User: A methionine sits among the charged side chains of a helix in this target, an XRE family transcriptional regulator. What does a nanobody need there?

Target: MADAKIKYPEVGQRIRELREMRGFEQLDIANQLGYKSQSTISKWESGVNLPTGKKLILLAEMLDTSTDYILHGKISDTSTKEPTPTIDFKEMAAESMSYDGMPLNDEDIDLIASILETRMKNRDKE

Starting nanobody: QVQLQESGGGLVQAGGSLRLSCAASGSTSSLRLYGWYRQAPGKEREQVAGILSDGYTYYADSVKGRFTISRDNDTVYLQMNSLKPEDTAVYYCAAAPLGTRGLNGPNGYWGQGTQVTVSS

Predicted complex (target, then binder):
Amino acid sequence: MADAKIKYPEVGQRIRELREMRGFEQLDIANQLGYKSQSTISKWESGVNLPTGKKLILLAEMLDTSTDYILHGKISDTSTKEPTPTIDFKEMAAESMSYDGMPLNDEDIDLIASILETRMKNRDKE
Amino acid sequence: QVQLQESGGGLVQAGGSLRLSCAASGSTSSLRLYGWYRQAPGKEREQVAGILSDGYTYYADSVKGRFTISRDNDTVYLQMNSLKPEDTAVYYCAAAPLGTRGLNGPNGYWGQGTQVTVSS
């Protein structure tokens, strides 16, 4: 009985609570962000996947909150949003990347962007 | 079941302040979302403020900087400062567990409302 790995449960819960507080359904968010179904939103809210890049910014705007709150919660009172890099890696990657001959879907691209963001933050002091 | 009881409404002059209270009682342990809504005569009900389970607060643009939601266990407050005539409405407290539509869904609980009237 293998379960899907839940990597970001607190982020997922915050997204779910924000959406439900505003009275949106998952499909409302999917439509606004340009997804064809609610599947991506469901994976964010369950904590299986993390919103990143441009989609994270759009999500925060729709929910009238900050990317910092979505990712980190209330624990940072001096931190404003850290701008994501001005380069839109996710859009560029979507057009050009594949793995083992298969094009990456939006969820794969989001994951790669998340890993890259973490790596860049850690480069300063590793 | 959950019962919500609002108090603190009334008549106030423009520029004044009121503090609304909402006491939740009954089976409250499953509640995650709390909020305040209002409905003016002839208008649709609108969300005014909400508070998430971790204490994060949300406000409608029309009340940002003037209203403050807070929560102490099963009591939720709405401090309303710098009141304007357009704030005149029946104010409702709402609470819900997590579900498909939260406070607006069928699992939400609502108080009976308290009248706030702001005279010019």

Advisor: Every structure and binding outcome here is a prediction, with nothing measured experimentally. Numbering runs sequentially along each chain, without an antibody scheme. The methionine is target Met21, initially covered by binder Leu33 and Leu52.

User: Binder Asp54 hydrogen-bonds to target Tyr69 and touches Lys74. Suppose someone swaps in D54S. Is that an upgrade?

Advisor: No, a predicted downgrade. Ser54 only grazes target Tyr69 and Ile75, and binder Leu52 loses target Leu18 and Tyr69, suggesting that CDR2 loosens in this setting.

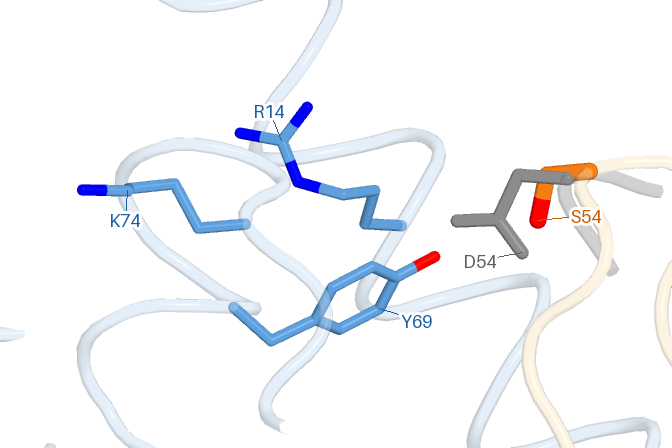
D54S beside target Tyr69 and Lys74, with the old side chain gray, the new orange and target residues blue. The close-ups each come from a single predicted structure, whose polar contacts are dashed; some don't hold up in repeat predictions, and the text doesn't count them.

User: In CDR3, Leu98 rests on target Arg16, Glu17 and Glu20, Gly99 and Gly102 meet Glu20, and Arg101 touches Glu25. Quick check on L98I, G99L, R101Y and G102D: gain, loss or wash?

Advisor: A large predicted loss. The nanobody has no reliable placement, and no single replacement can be blamed.

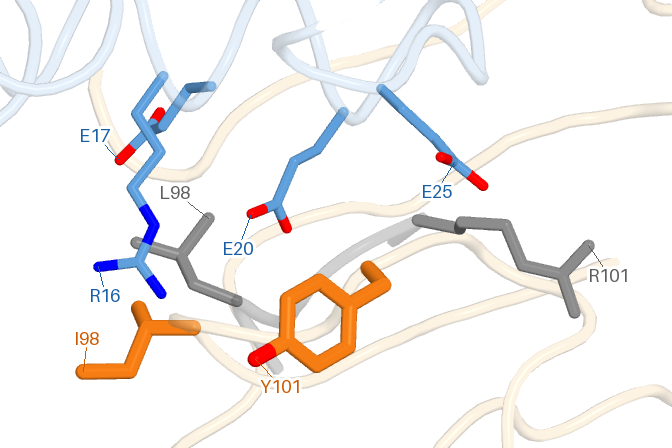
R101Y and L98I overlaid on the earlier pose, near target Glu20 and Glu25.

User: Binder Leu33 touches target Glu17, Glu20 and Met21, while Ser53, Tyr56 and Gly99 hydrogen-bond to target Glu17, Thr65 and Glu20, respectively. Does combining L33S, S53V, Y56L and G99S outperform the working design?

Advisor: No, it is predicted to underperform badly, with no convincing fit. Several weakened contacts may add up.

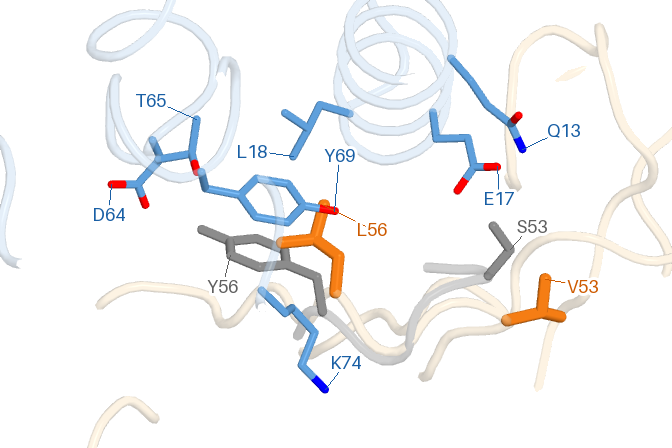
Y56L and S53V overlaid on the earlier pose, near target Glu17, Thr65 and Tyr69.

User: Binder Leu52 nestles against target Glu17, Leu18, Met21 and Tyr69. Does L52P leave affinity intact?

Advisor: No, predicted affinity drops sharply. Proline keeps only target Met21, probably lacking leucine's reach across this largely nonpolar patch.

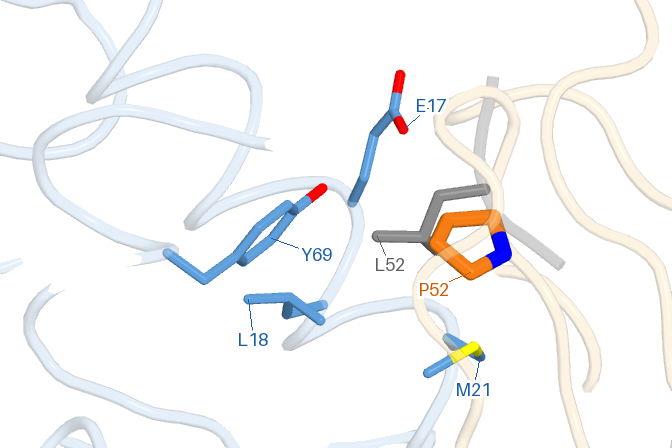
L52P with target Glu17, Leu18, Met21 and Tyr69.

User: Binder Gly102 brushes target Glu20. What happens with G102H?

Advisor: Modelled binding deteriorates greatly, leaving no dependable contacts to explain why.

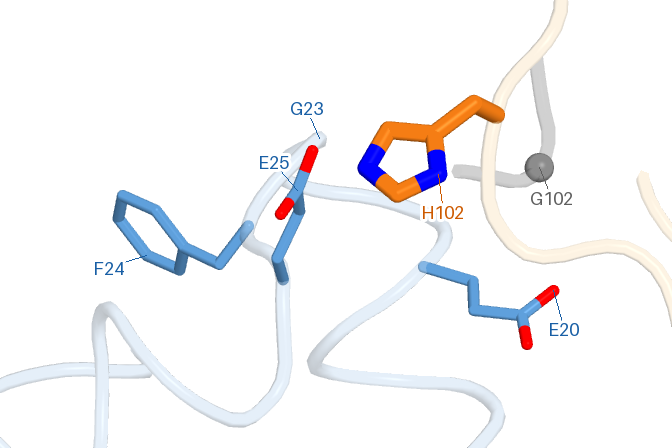
G102H overlaid on the earlier pose, near target Glu20 and Glu25.

User: Binder Leu52 covers target Met21, Ser53 and Gly99 bond to the helix's glutamates, and Tyr58 lies against target Arg22 and Asp64. Would L52F, S53G, Y58H and G99S be an upgrade?

Advisor: No, a steep computed downgrade. The placement is uncertain, and the four effects cannot be separated.

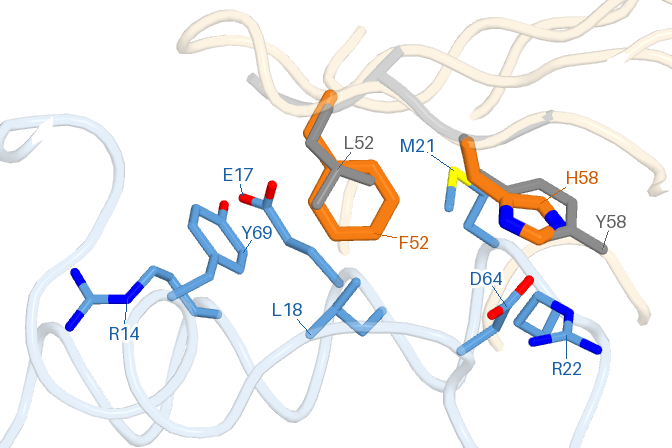
L52F and Y58H overlaid on the earlier pose, near target Met21, Arg22 and Asp64.

User: Binder Leu33 spans target Glu17, Glu20 and Met21. Is L33Y a gain, loss or wash?

Advisor: A predicted wash, so the starting design stays. The nanobody shifts and Tyr33 keeps only target Met21. A new salt bridge from binder Arg32 to target Glu17 may offset the losses.

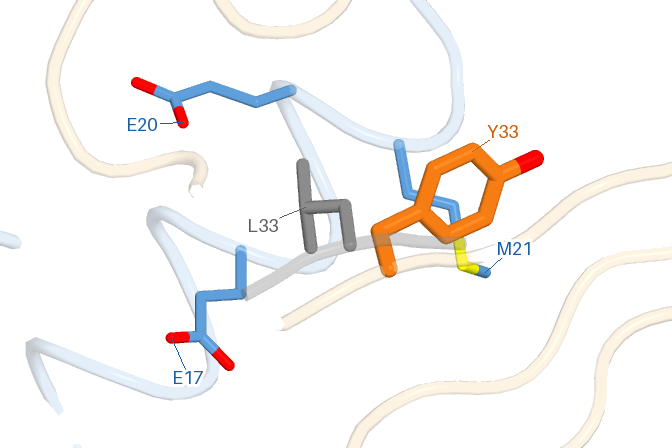
L33Y with target Glu17, Glu20 and Met21.

User: Binder Tyr58 leans on target Arg22 and Asp64. Does Y58R outperform the working design?

Advisor: Yes, in the prediction, and it becomes the working design. Arg58 keeps both contacts and forms a salt bridge with target Asp64, which probably outweighs repulsion from Arg22.

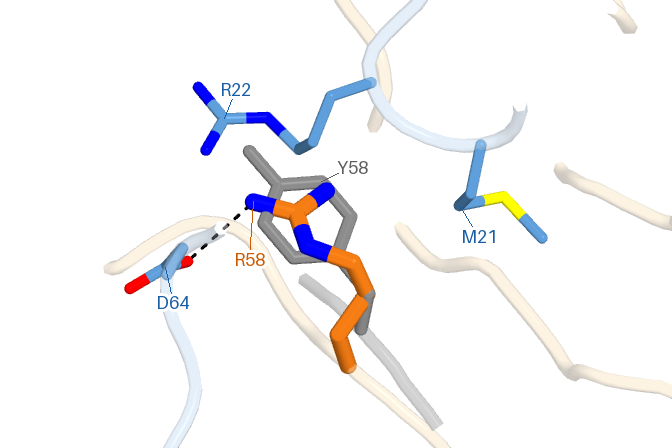
Y58R with target Met21, Arg22 and Asp64.

User: The backbone of binder Gly99 now hydrogen-bonds to target Arg16 and Glu20. Does affinity survive G99A?

Advisor: No, computed affinity falls steeply. Ala99 only skims those residues, and neighbouring Leu98 and Thr100 lose contacts too. The loop may need glycine's small size or flexibility to lie against the helix.

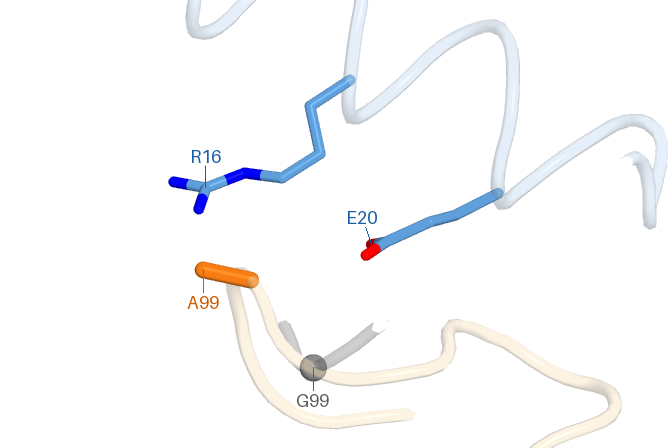
G99A near target Arg16 and Glu20, with the old binder overlaid on the new pose.

User: Binder Leu52, Asp54, Arg58 and Asn104 touch target Met21, Tyr69, Asp64 and Gly23, respectively. What happens with L52A, D54G, R58K and N104R?

Advisor: Predicted binding worsens greatly, without a trustworthy pose. Trimming CDR2 side chains may contribute, but this round isolates nothing.

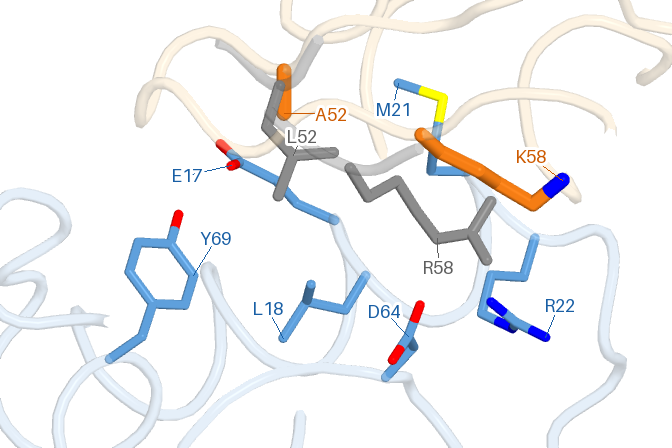
R58K and L52A with target Leu18, Met21 and Asp64.

User: Binder Asp54 now hydrogen-bonds to target Tyr69 and Lys74. Suppose D54S comes in alongside Arg58. An upgrade?

Advisor: No, a large predicted downgrade, with no credible placement. Aspartate may help anchor this version of CDR2.

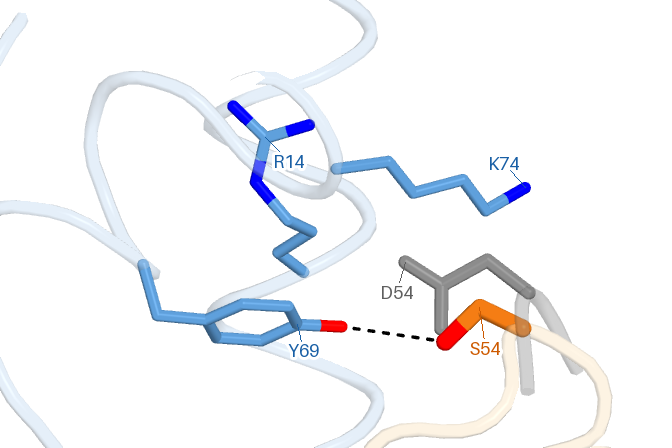
D54S with target Arg14, Tyr69 and Lys74.

User: Binder Gly50 and Pro97 graze target Met21 and Glu20, while Asp54 and Arg58 hold target Tyr69 and Asp64. G50K, D54S, R58D and P97R: gain, loss or wash?

Advisor: A heavy predicted loss, with the pose unresolved. An aspartate facing target Asp64 could be repelled, though the other replacements may matter as much.

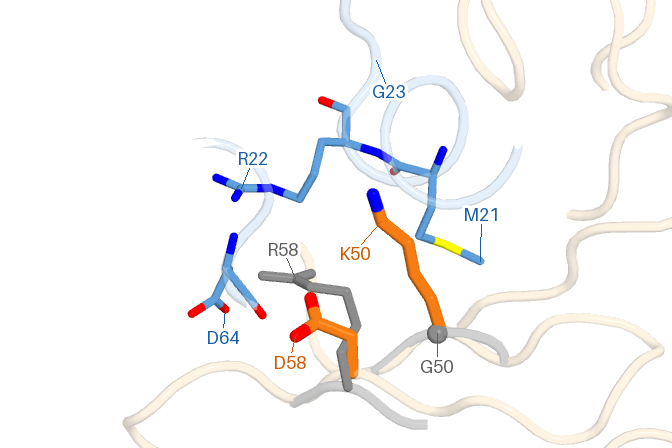
R58D and G50K overlaid on the earlier pose, near target Met21 and Asp64.

User: Binder Asp54 bonds to target Tyr69, Tyr56 to Thr65 and Arg58 to Asp64, while Leu98 rests on the charged helix. Does combining D54S, Y56F, R58Y and L98S outperform the working design?

Advisor: Yes, it is predicted to, and all four carry forward. Binder Phe56 contacts target Leu18, Met21, Thr65 and Tyr69, and the restored Tyr58 also reaches Met21. Ser54 keeps the bond to target Tyr69, and Ser98 hydrogen-bonds to target Arg16 and Glu20.

Aromatic cover for the methionine and a polar partner for the charges may both help, but no replacement earns sole credit. Context matters, since D54S alone fares worse and Tyr58 trails arginine in the starting design.

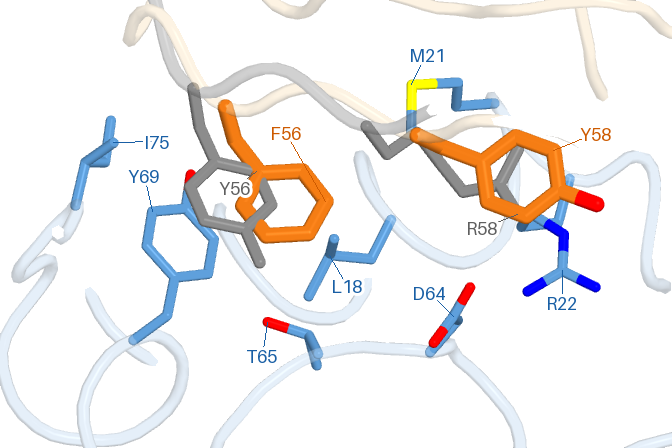
Y56F and R58Y with target Leu18, Met21, Asp64 and Tyr69.

User: Binder Gly102 still hardly reaches target Glu20. Does G102R leave affinity unchanged?

Advisor: No, predicted affinity actually increases, and the working design takes it on. Arg102 touches target Gly23 and forms a salt bridge with Glu25, while binder Arg101 and Leu103 gain backbone hydrogen bonds to target Glu20. The charge pair plausibly steadies the loop in a way the shorter, mostly neutral histidine cannot.

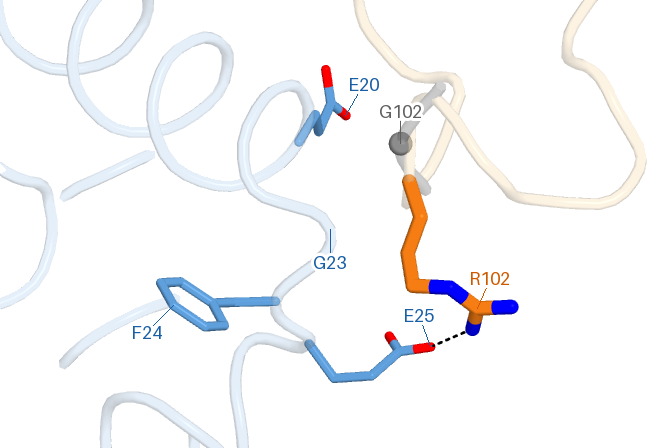
G102R with target Glu20, Gly23 and Glu25.

User: Binder Phe56 covers target Leu18, Met21, Thr65 and Tyr69. What happens with F56R?

Advisor: Binding is expected to deteriorate severely, and no reliable pose emerges. This greasy patch probably accommodates a charge poorly.

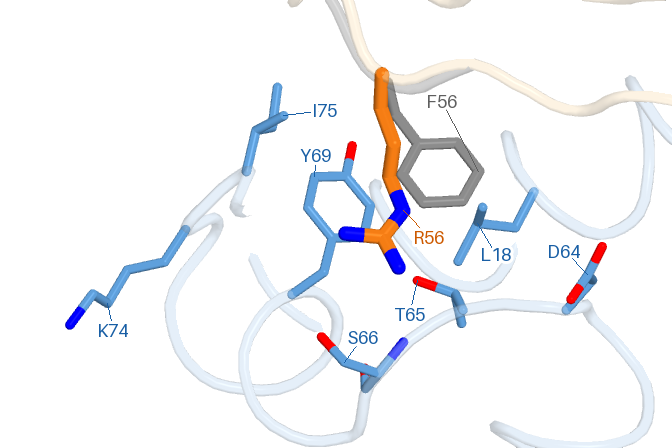
F56R overlaid on the earlier pose, near target Leu18, Thr65 and Tyr69.

User: Binder Arg102 pairs with target Glu25. Would R102E be an upgrade?

Advisor: No, a modelled downgrade. Glu102 loses the salt bridge and merely brushes target Glu20 and Gly23, consistent with this acidic corner preferring a positive partner.

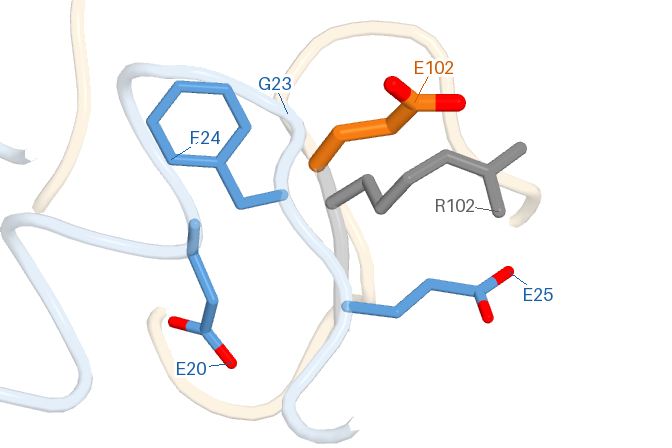
R102E with target Glu20, Gly23 and Glu25.

User: Binder Tyr59 has only a glancing contact with target Asp64. Y59D: gain, loss or wash?

Advisor: A predicted wash, and it is not kept. Asp59 is just as marginal, probably because the position lies at the interface's edge.

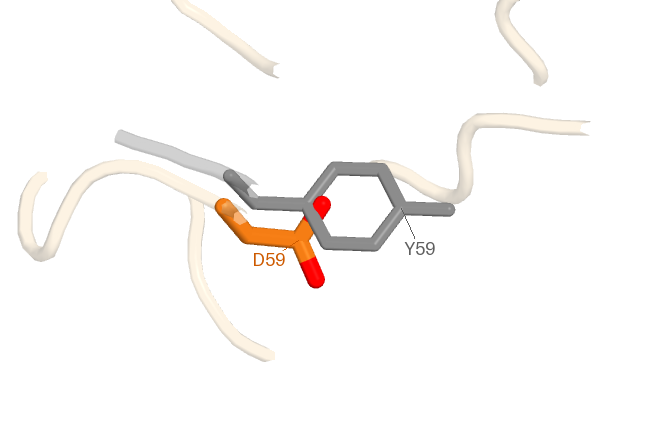
Y59D, with no target residue close enough to draw.

User: Which design comes out best?

Advisor: The one carrying D54S, Y56F, L98S and G102R. It is predicted to bind far better than the start, with a confidently modelled interface.

Its sequence: QVQLQESGGGLVQAGGSLRLSCAASGSTSSLRLYGWYRQAPGKEREQVAGILSSGFTYYADSVKGRFTISRDNDTVYLQMNSLKPEDTAVYYCAAAPSGTRRLNGPNGYWGQGTQVTVSS

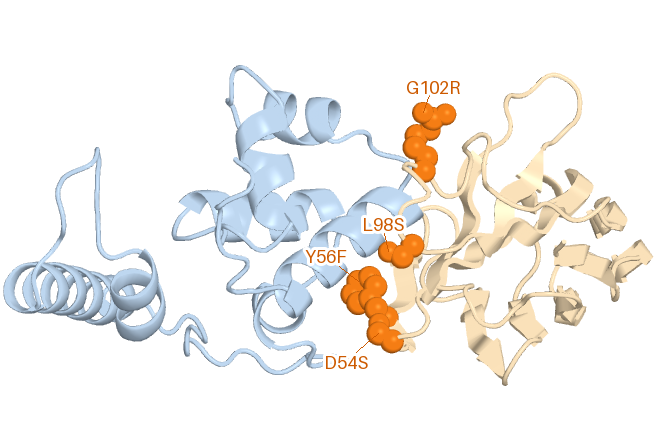
The final complex, with the target pale blue, the binder pale orange and changed side chains as orange spheres.

User: So what does this target want from a binder?

Advisor: The predictions favor nonpolar cover around target Leu18 and Met21, supplied by binder Leu52 and aromatic rings at 56 and 58. Around that, they favor polar and charged partners: binder Ser54 for target Tyr69, Ser98 for target Arg16 and Glu17, Arg32 for target Glu17, Lys64 for target Asp64, and Arg101 and Arg102 for target Glu25. They also favor glycine at binder position 99, within a CDR3 backbone that hydrogen-bonds to target Glu20.

On the binder, they argue against proline at 52, arginine at 56, even a methyl group at 99, glutamate or histidine at 102, and serine at 54 without its accompanying replacements.